Biochemist: The target is the CysO-cysteine peptidase from Acidimicrobiia: MLKISSGLINGIIDHAEVHFPIEVCGLISGVDDDVYEVYRTRNDANSEVLYQLNPLDYLKADRDAQTKGFEIIGVYHSHTSSEAFPSPTDLRLAPDPNWHYLIVSLKMQPPQVRSFRMVDGAIIEEDVLSSIM

The starting binder is a nanobody: QVQLQESGGGLVQAGGSLRLSCTTSGRSISGFIKSWFRQAPGEEREFVGAINRRGEILDYADSVKGRFTISRDNAKNTFYLQMNSLKTEDTAVYYCAATPFALNFREESFAYWGQGTQVTVSS

Backbone model:
């Protein structure tokens, strides 16, 4: 389960739309399953089909989260022409198994937003609980 | 904070073996990609190999394939580089590194770095 305000979700969608057709990525921080901050990060792949999170942006986000009493709890990226589902590359390179993996697809309107956990090579979809902010 | 510390470097005869260790401390990064790099004098840091959180090898540099093996022990917060059939050209400072995500294994893709340990292979 991922708990994230509609305001934060809309910010992630806006990030993806501004850079279409290039994939975007970013980080989410909070406590347990509750998202409190979103960090837009550079996609060093600069690609319509791949993302590579910039490690300096990760370090800055991690430091900011720590000062606020939060942890990085997940990553997001966008798909520009496919549905919101992890690719084989996403699964192979997925980081921390405790992270939430949020995918925004711009293939259709309104954008599809789905969240996953990637554990032991398996993809497990989780509910996204959204609130009005 | 996350800290990485290499150990196990030293002098070894050509054809010999050596095992390097990288111990991680601070916040857990057991889910991160772990990697070894090396830097010979006057050269840029070069990729040696990488392993994912599941213990699967992501890649080895061609120059070390079949001779070097990366492994991990999550219970000890440690990952290893087993170096066999060492050659004089393997002489370098060896660095361990970690990052949450890497599409490629360039130095610039890694967030955390150890201090380095010297490996010297004598003929």

Where do they meet?

Structural biologist: Numbering each chain sequentially, the nanobody's CDR3 loop lies along target L50 to Q52 and against Y58, L59, L93 and W99. CDR2 faces the target stretch from R92 to P97 and the loop around D120, while CDR1 reaches target Y58, D62, Q66, D96 and W99. Every structure here, and every gain, loss or neutral effect, is a computational estimate rather than a measurement.

Biochemist: What does N104I do in the first round?

Structural biologist: Binder N104, in CDR3, only grazes target Q52. The replacement is predicted to stabilize the complex and enters the parent sequence, the best design so far. I104 forms a backbone hydrogen bond with Q52, so the branched side chain may help by settling the main chain against the target.

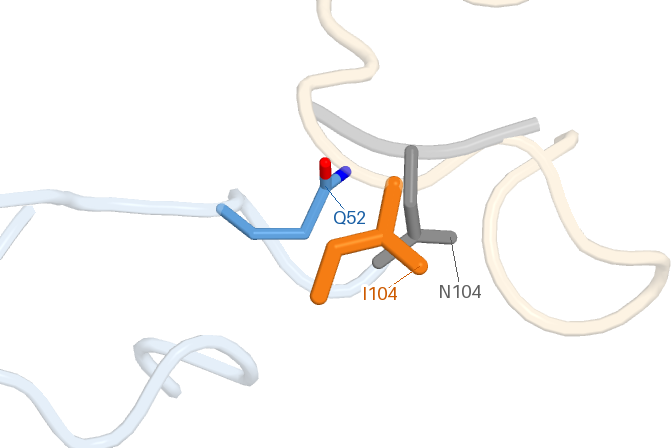
N104I beside target Q52, with the old side chain gray, the new one orange and the target blue. Only one of the repeated predictions is pictured each time, with dashes for its possible hydrogen bonds; some don't hold up in repeat predictions, and the text doesn't count them.

Biochemist: And L58Y, in CDR2?

Structural biologist: Binder L58 rests against target R92 and L93. With tyrosine, the modelled interaction gets much weaker, so leucine stays. The tyrosine still touches R92 and hydrogen bonds to its backbone, but loses L93, and binder I104 loses its bond to target Q52. Those losses probably outweigh the new polar contact.

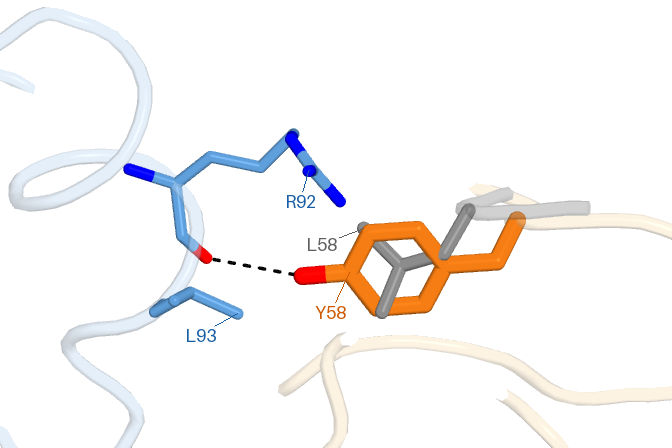
L58Y with target R92 and L93.

Biochemist: What about R53S in the same loop?

Structural biologist: Binder R53 hydrogen bonds to the backbone of target A94 and M118 and lies across P95, D96 and P97. Serine is predicted to stabilize the complex and is carried forward. It makes only glancing contact with A94, P95 and P97, so the contacts don't explain the gain. Perhaps confining a long, charged arginine costs more than its bonds repay.

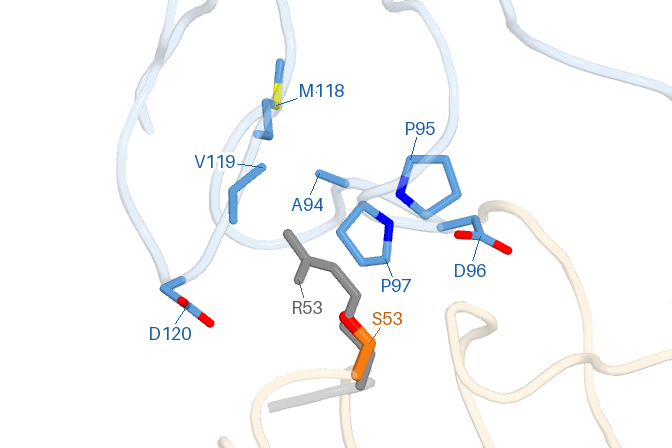
R53S near target A94 to P97 and M118 to D120.

Biochemist: How does L103I fare?

Structural biologist: Binder L103, in CDR3, touches target L50 and L93 and has a backbone hydrogen bond to Q52. The modelled interaction gets stronger, and I103 joins S53 and I104 in the parent sequence. It keeps the same partners, while neighbouring I104 now leans on target Q52. Branching closer to the backbone may seat this segment more snugly.

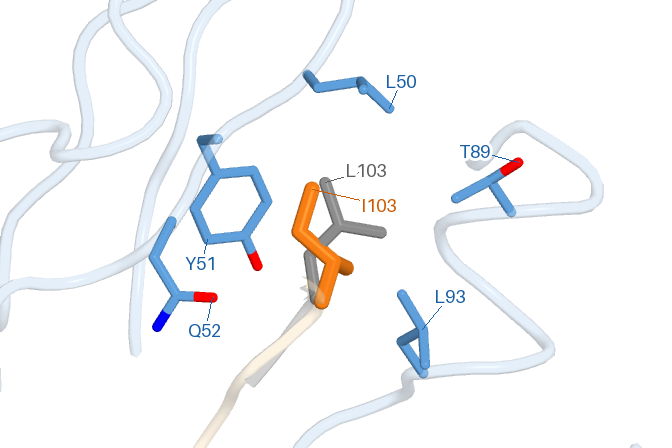
L103I among target L50, Y51, Q52, T89 and L93.

Biochemist: What happens with P100V?

Structural biologist: Binder P100, also in CDR3, sits against the aromatic rings of target Y58 and W99. Valine is predicted to destabilize the complex greatly and is dropped. It keeps both partners and adds target P95, but binder I104 loses its packing against target A45 and Q52. Proline restricts the backbone, and the rest of the loop may depend on that shape.

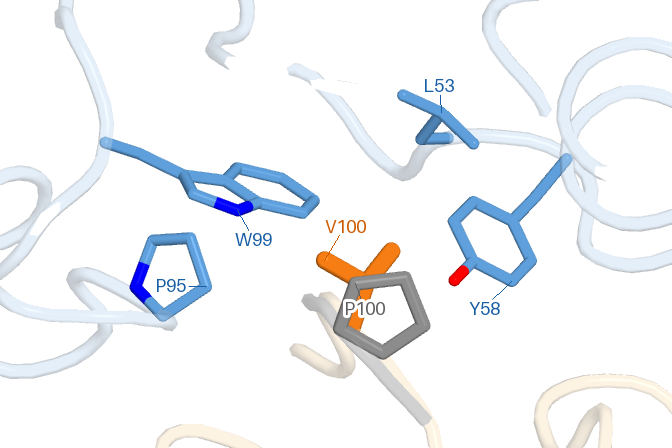
P100V with target L53, Y58, P95 and W99.

Biochemist: And A111V, further along CDR3?

Structural biologist: Binder A111 touches L59 on a target helix. The modelled interaction gets weaker, so alanine remains. Valine reaches target P55 and Y58 as well as L59, but the extra bulk may crowd the helix more than it fills a gap.

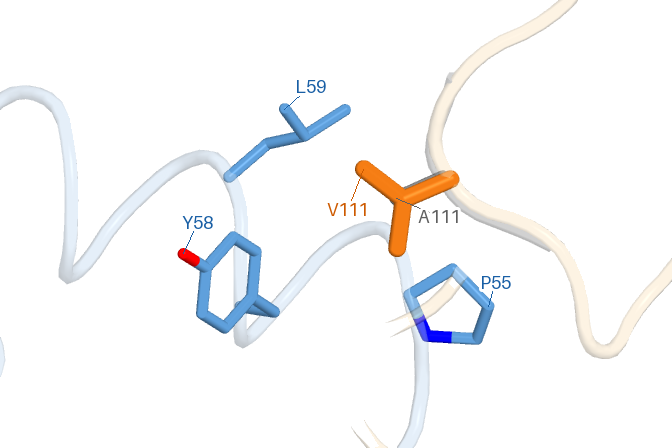
A111V facing target P55, Y58 and L59.

Biochemist: What does R27A do in CDR1?

Structural biologist: Binder R27 forms a salt bridge with target D62. This replacement is predicted to destabilize the complex and is not kept. Alanine has no lasting contact with the target, which suggests that the charge pair makes a useful contribution.

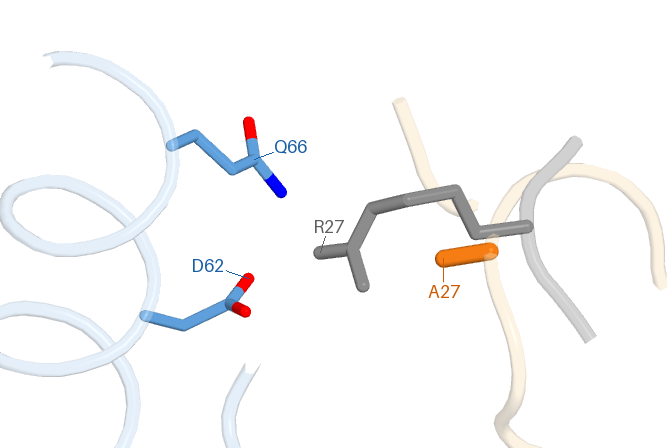
R27A with target D62 and Q66.

Biochemist: Back at position 103, what about I103D?

Structural biologist: Binder I103 lies against target L50 and L93, its backbone bonded to Q52. The modelled interaction gets far weaker, and isoleucine stays. No reliable arrangement of the complex emerges, so there are no new contacts to describe. A carboxylate beside two leucines would likely shed water without finding a polar partner.

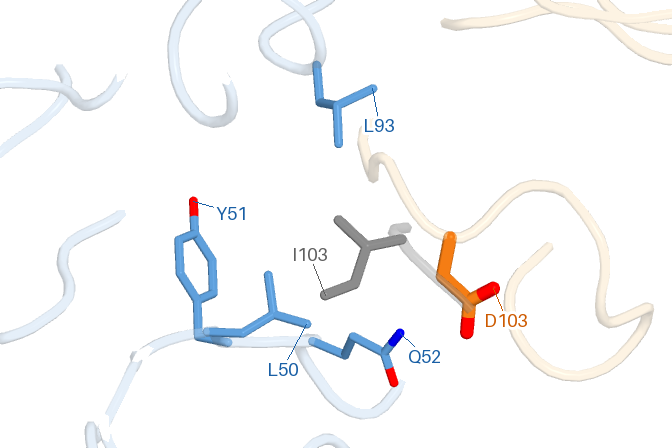
I103D with target L50, Y51, Q52 and L93.

Biochemist: And I104S next door?

Structural biologist: In the parent sequence, I104 touches target A45 and Q52 and makes its backbone bond to Q52. Serine is predicted to destabilize the complex and is set aside. The hydrogen bond survives, but both packing contacts go. Since isoleucine outperforms both asparagine and serine, its nonpolar bulk seems to matter beyond the backbone bond.

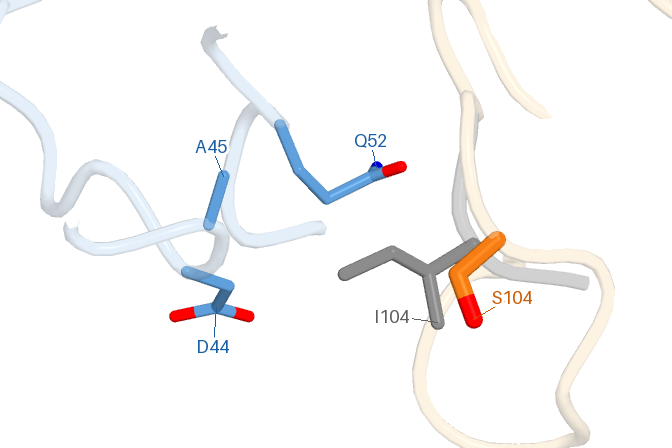
I104S near target D44, A45 and Q52.

Biochemist: What comes of R54Y in CDR2?

Structural biologist: Binder R54 hydrogen bonds to the backbone of target L91 and R92 and rests on D120 and G121. The modelled interaction is essentially unchanged, and the parent sequence keeps arginine. Tyrosine holds on to D120 and G121 without those hydrogen bonds, so they may bring little net benefit.

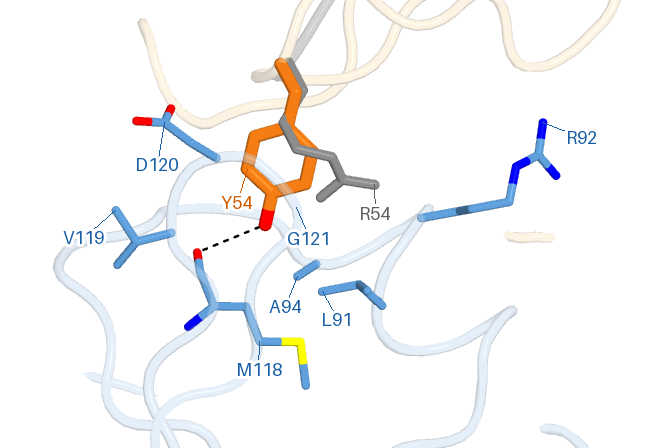
R54Y with target L91, R92, D120 and G121.

Biochemist: And R54L?

Structural biologist: It removes the same arginine, with its bonds to target L91 and R92 and its contacts with D120 and G121. The predicted effect is again neutral, so R54 stays. Leucine touches only D120, and binder L58 loses a backbone bond to target R92. With three such different side chains faring alike, the position appears tolerant.

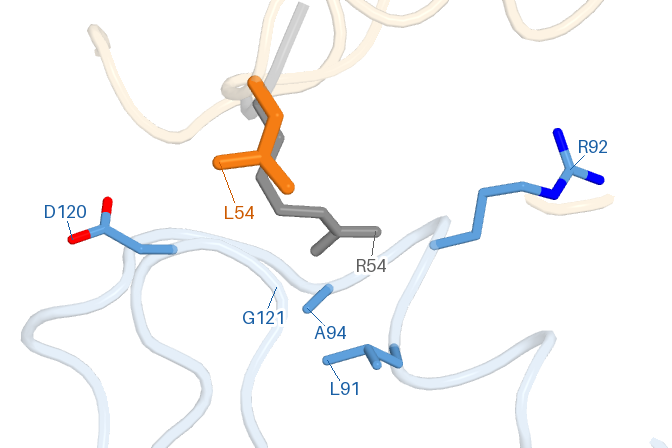
R54L with target L91, R92, A94, D120 and G121.

Biochemist: How does the round with N52Y go?

Structural biologist: Binder N52, in CDR2, hydrogen bonds to the backbone of target R92. Tyrosine is predicted to destabilize the complex severely and is rejected. It touches target L93 but gives up that bond, while binder R54 loses its bond to target L91 and binder L58 lets go of R92. The large ring probably pushes CDR2 out of place.

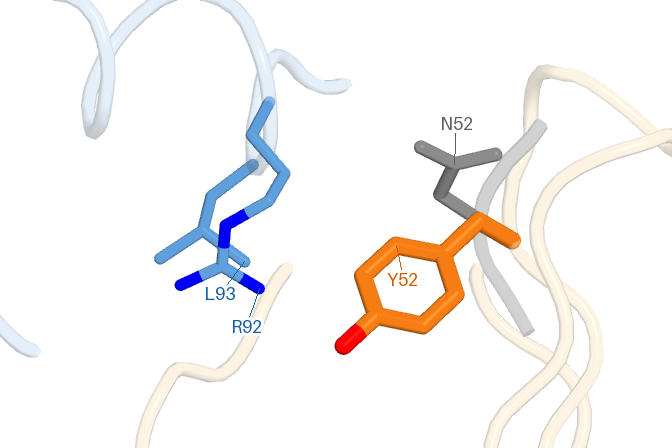
N52Y beside target R92 and L93.

Biochemist: What about G31L in CDR1?

Structural biologist: Binder G31 just brushes target P95, D96 and P97. The modelled interaction gets much weaker, so glycine is retained. Leucine presses against D96 and P97, and binder I103 loses contact with target L50. A side chain here may shift the whole nanobody, or disfavor a backbone conformation that glycine adopts easily.

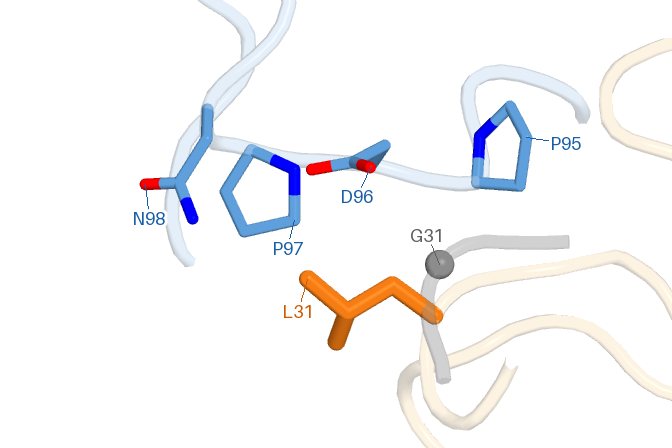
G31L alongside target P95 to N98.

Biochemist: What does L58Y do now that the parent sequence has S53 and I103?

Structural biologist: Here binder L58 touches target R92 and L93 and also has a backbone bond to R92. The replacement is predicted to destabilize the complex, though by a smaller margin than before, and leucine stays. This time tyrosine keeps both partners and hydrogen bonds to R92, so losing L93 cannot be the whole explanation. Leucine's smaller, aliphatic shape may simply fit better.

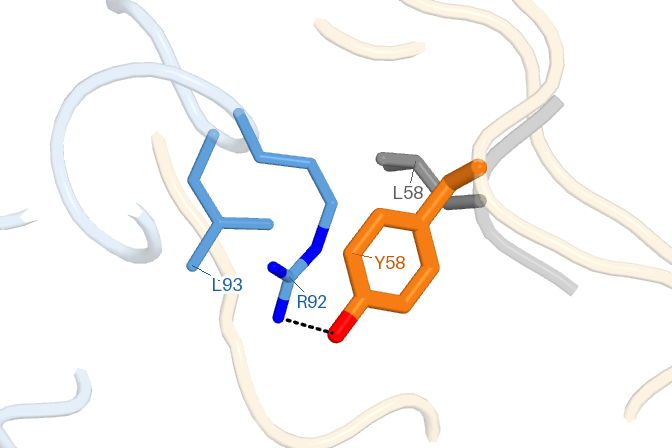
L58Y against target R92 and L93.

Biochemist: And P100Y?

Structural biologist: Binder P100 again starts against target Y58 and W99. With tyrosine the modelled interaction gets far weaker, leaving proline in place. The new ring keeps both contacts, adds target L53 and P55, and hydrogen bonds to the L53 backbone. Both valine and tyrosine gain contacts yet fare badly, which points to a role for proline in shaping CDR3.

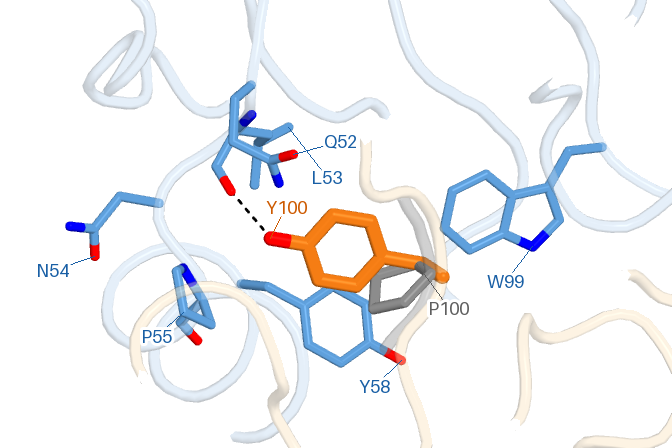
P100Y among target L53, P55, Y58 and W99.

Biochemist: What happens with S109R?

Structural biologist: Binder S109, in CDR3, has only faint contact with target Q52 and P55. Arginine is predicted to destabilize the complex sharply and is not adopted. It makes a salt bridge with target D44, but binder F101 loses its backbone bond to target Q52, and binder L58 parts from target R92. Accommodating the arginine may pull the central interface out of alignment.

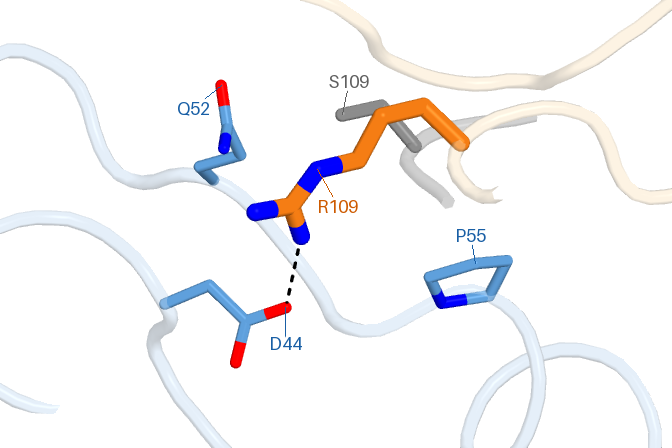
S109R with target D44, Q52 and P55.

Biochemist: And F110Y beside it?

Structural biologist: Binder F110 scarcely reaches target P55. The modelled interaction gets much weaker, and phenylalanine stays. The prediction gives no dependable placement of the binder, so contacts can't explain the result. The ring may support CDR3 from within, where an added hydroxyl would be hard to accommodate.

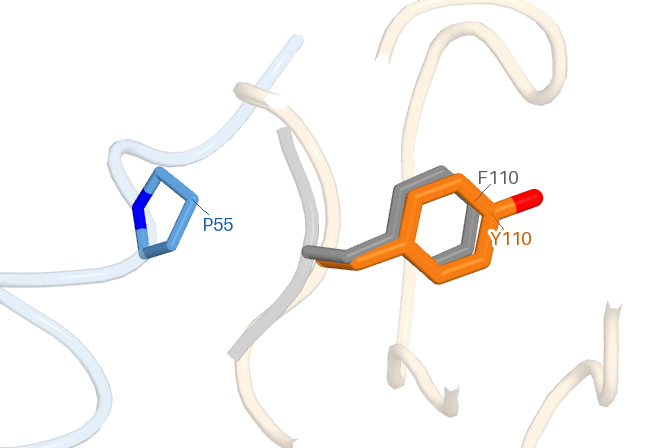
F110Y near target P55.

Biochemist: Which design comes out best overall?

Structural biologist: The one carrying R53S, L103I and N104I, whose modelled interaction is far stronger than at the start and whose interface is predicted with confidence: QVQLQESGGGLVQAGGSLRLSCTTSGRSISGFIKSWFRQAPGEEREFVGAINSRGEILDYADSVKGRFTISRDNAKNTFYLQMNSLKTEDTAVYYCAATPFAIIFREESFAYWGQGTQVTVSS

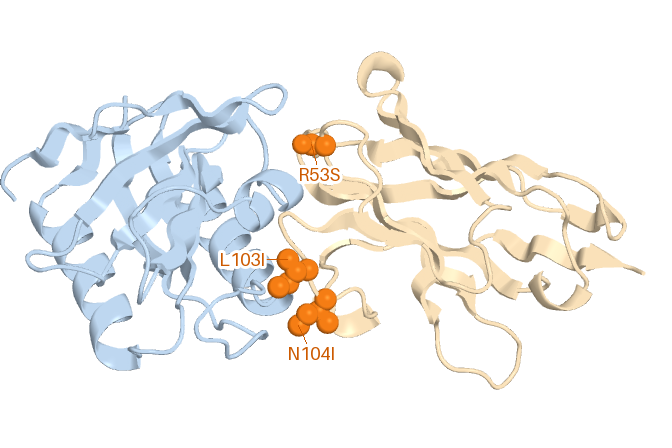
The whole final complex, with the target pale blue, the binder pale orange and the side chains changed by R53S, L103I and N104I as orange spheres.

Biochemist: So what does this target want from a binder?

Structural biologist: The predictions favor a CDR3 whose backbone hydrogen bonds to target Q52 through binder positions 101, 103 and 104. Isoleucine suits 103, against target L50 and L93, and 104, against target A45 and Q52. They also favor proline at 100 against target Y58 and W99, and arginine at 27 opposite target D62. Binder F32, F101 and Y112 supply aromatic contacts, though no replacement tests them. In CDR2, the preference is for asparagine at 52 and leucine at 58 beside target R92, and serine over arginine at 53, while 54 accepts arginine, tyrosine or leucine.

The predictions argue against aspartate at binder position 103, small polar residues at 104, giving up the proline at 100, and extra bulk at 31, 52, 58, 109, 110 or 111. On this surface, they generally favor a close fit that preserves the existing backbone bonds and nonpolar packing over a larger side chain that reaches more residues.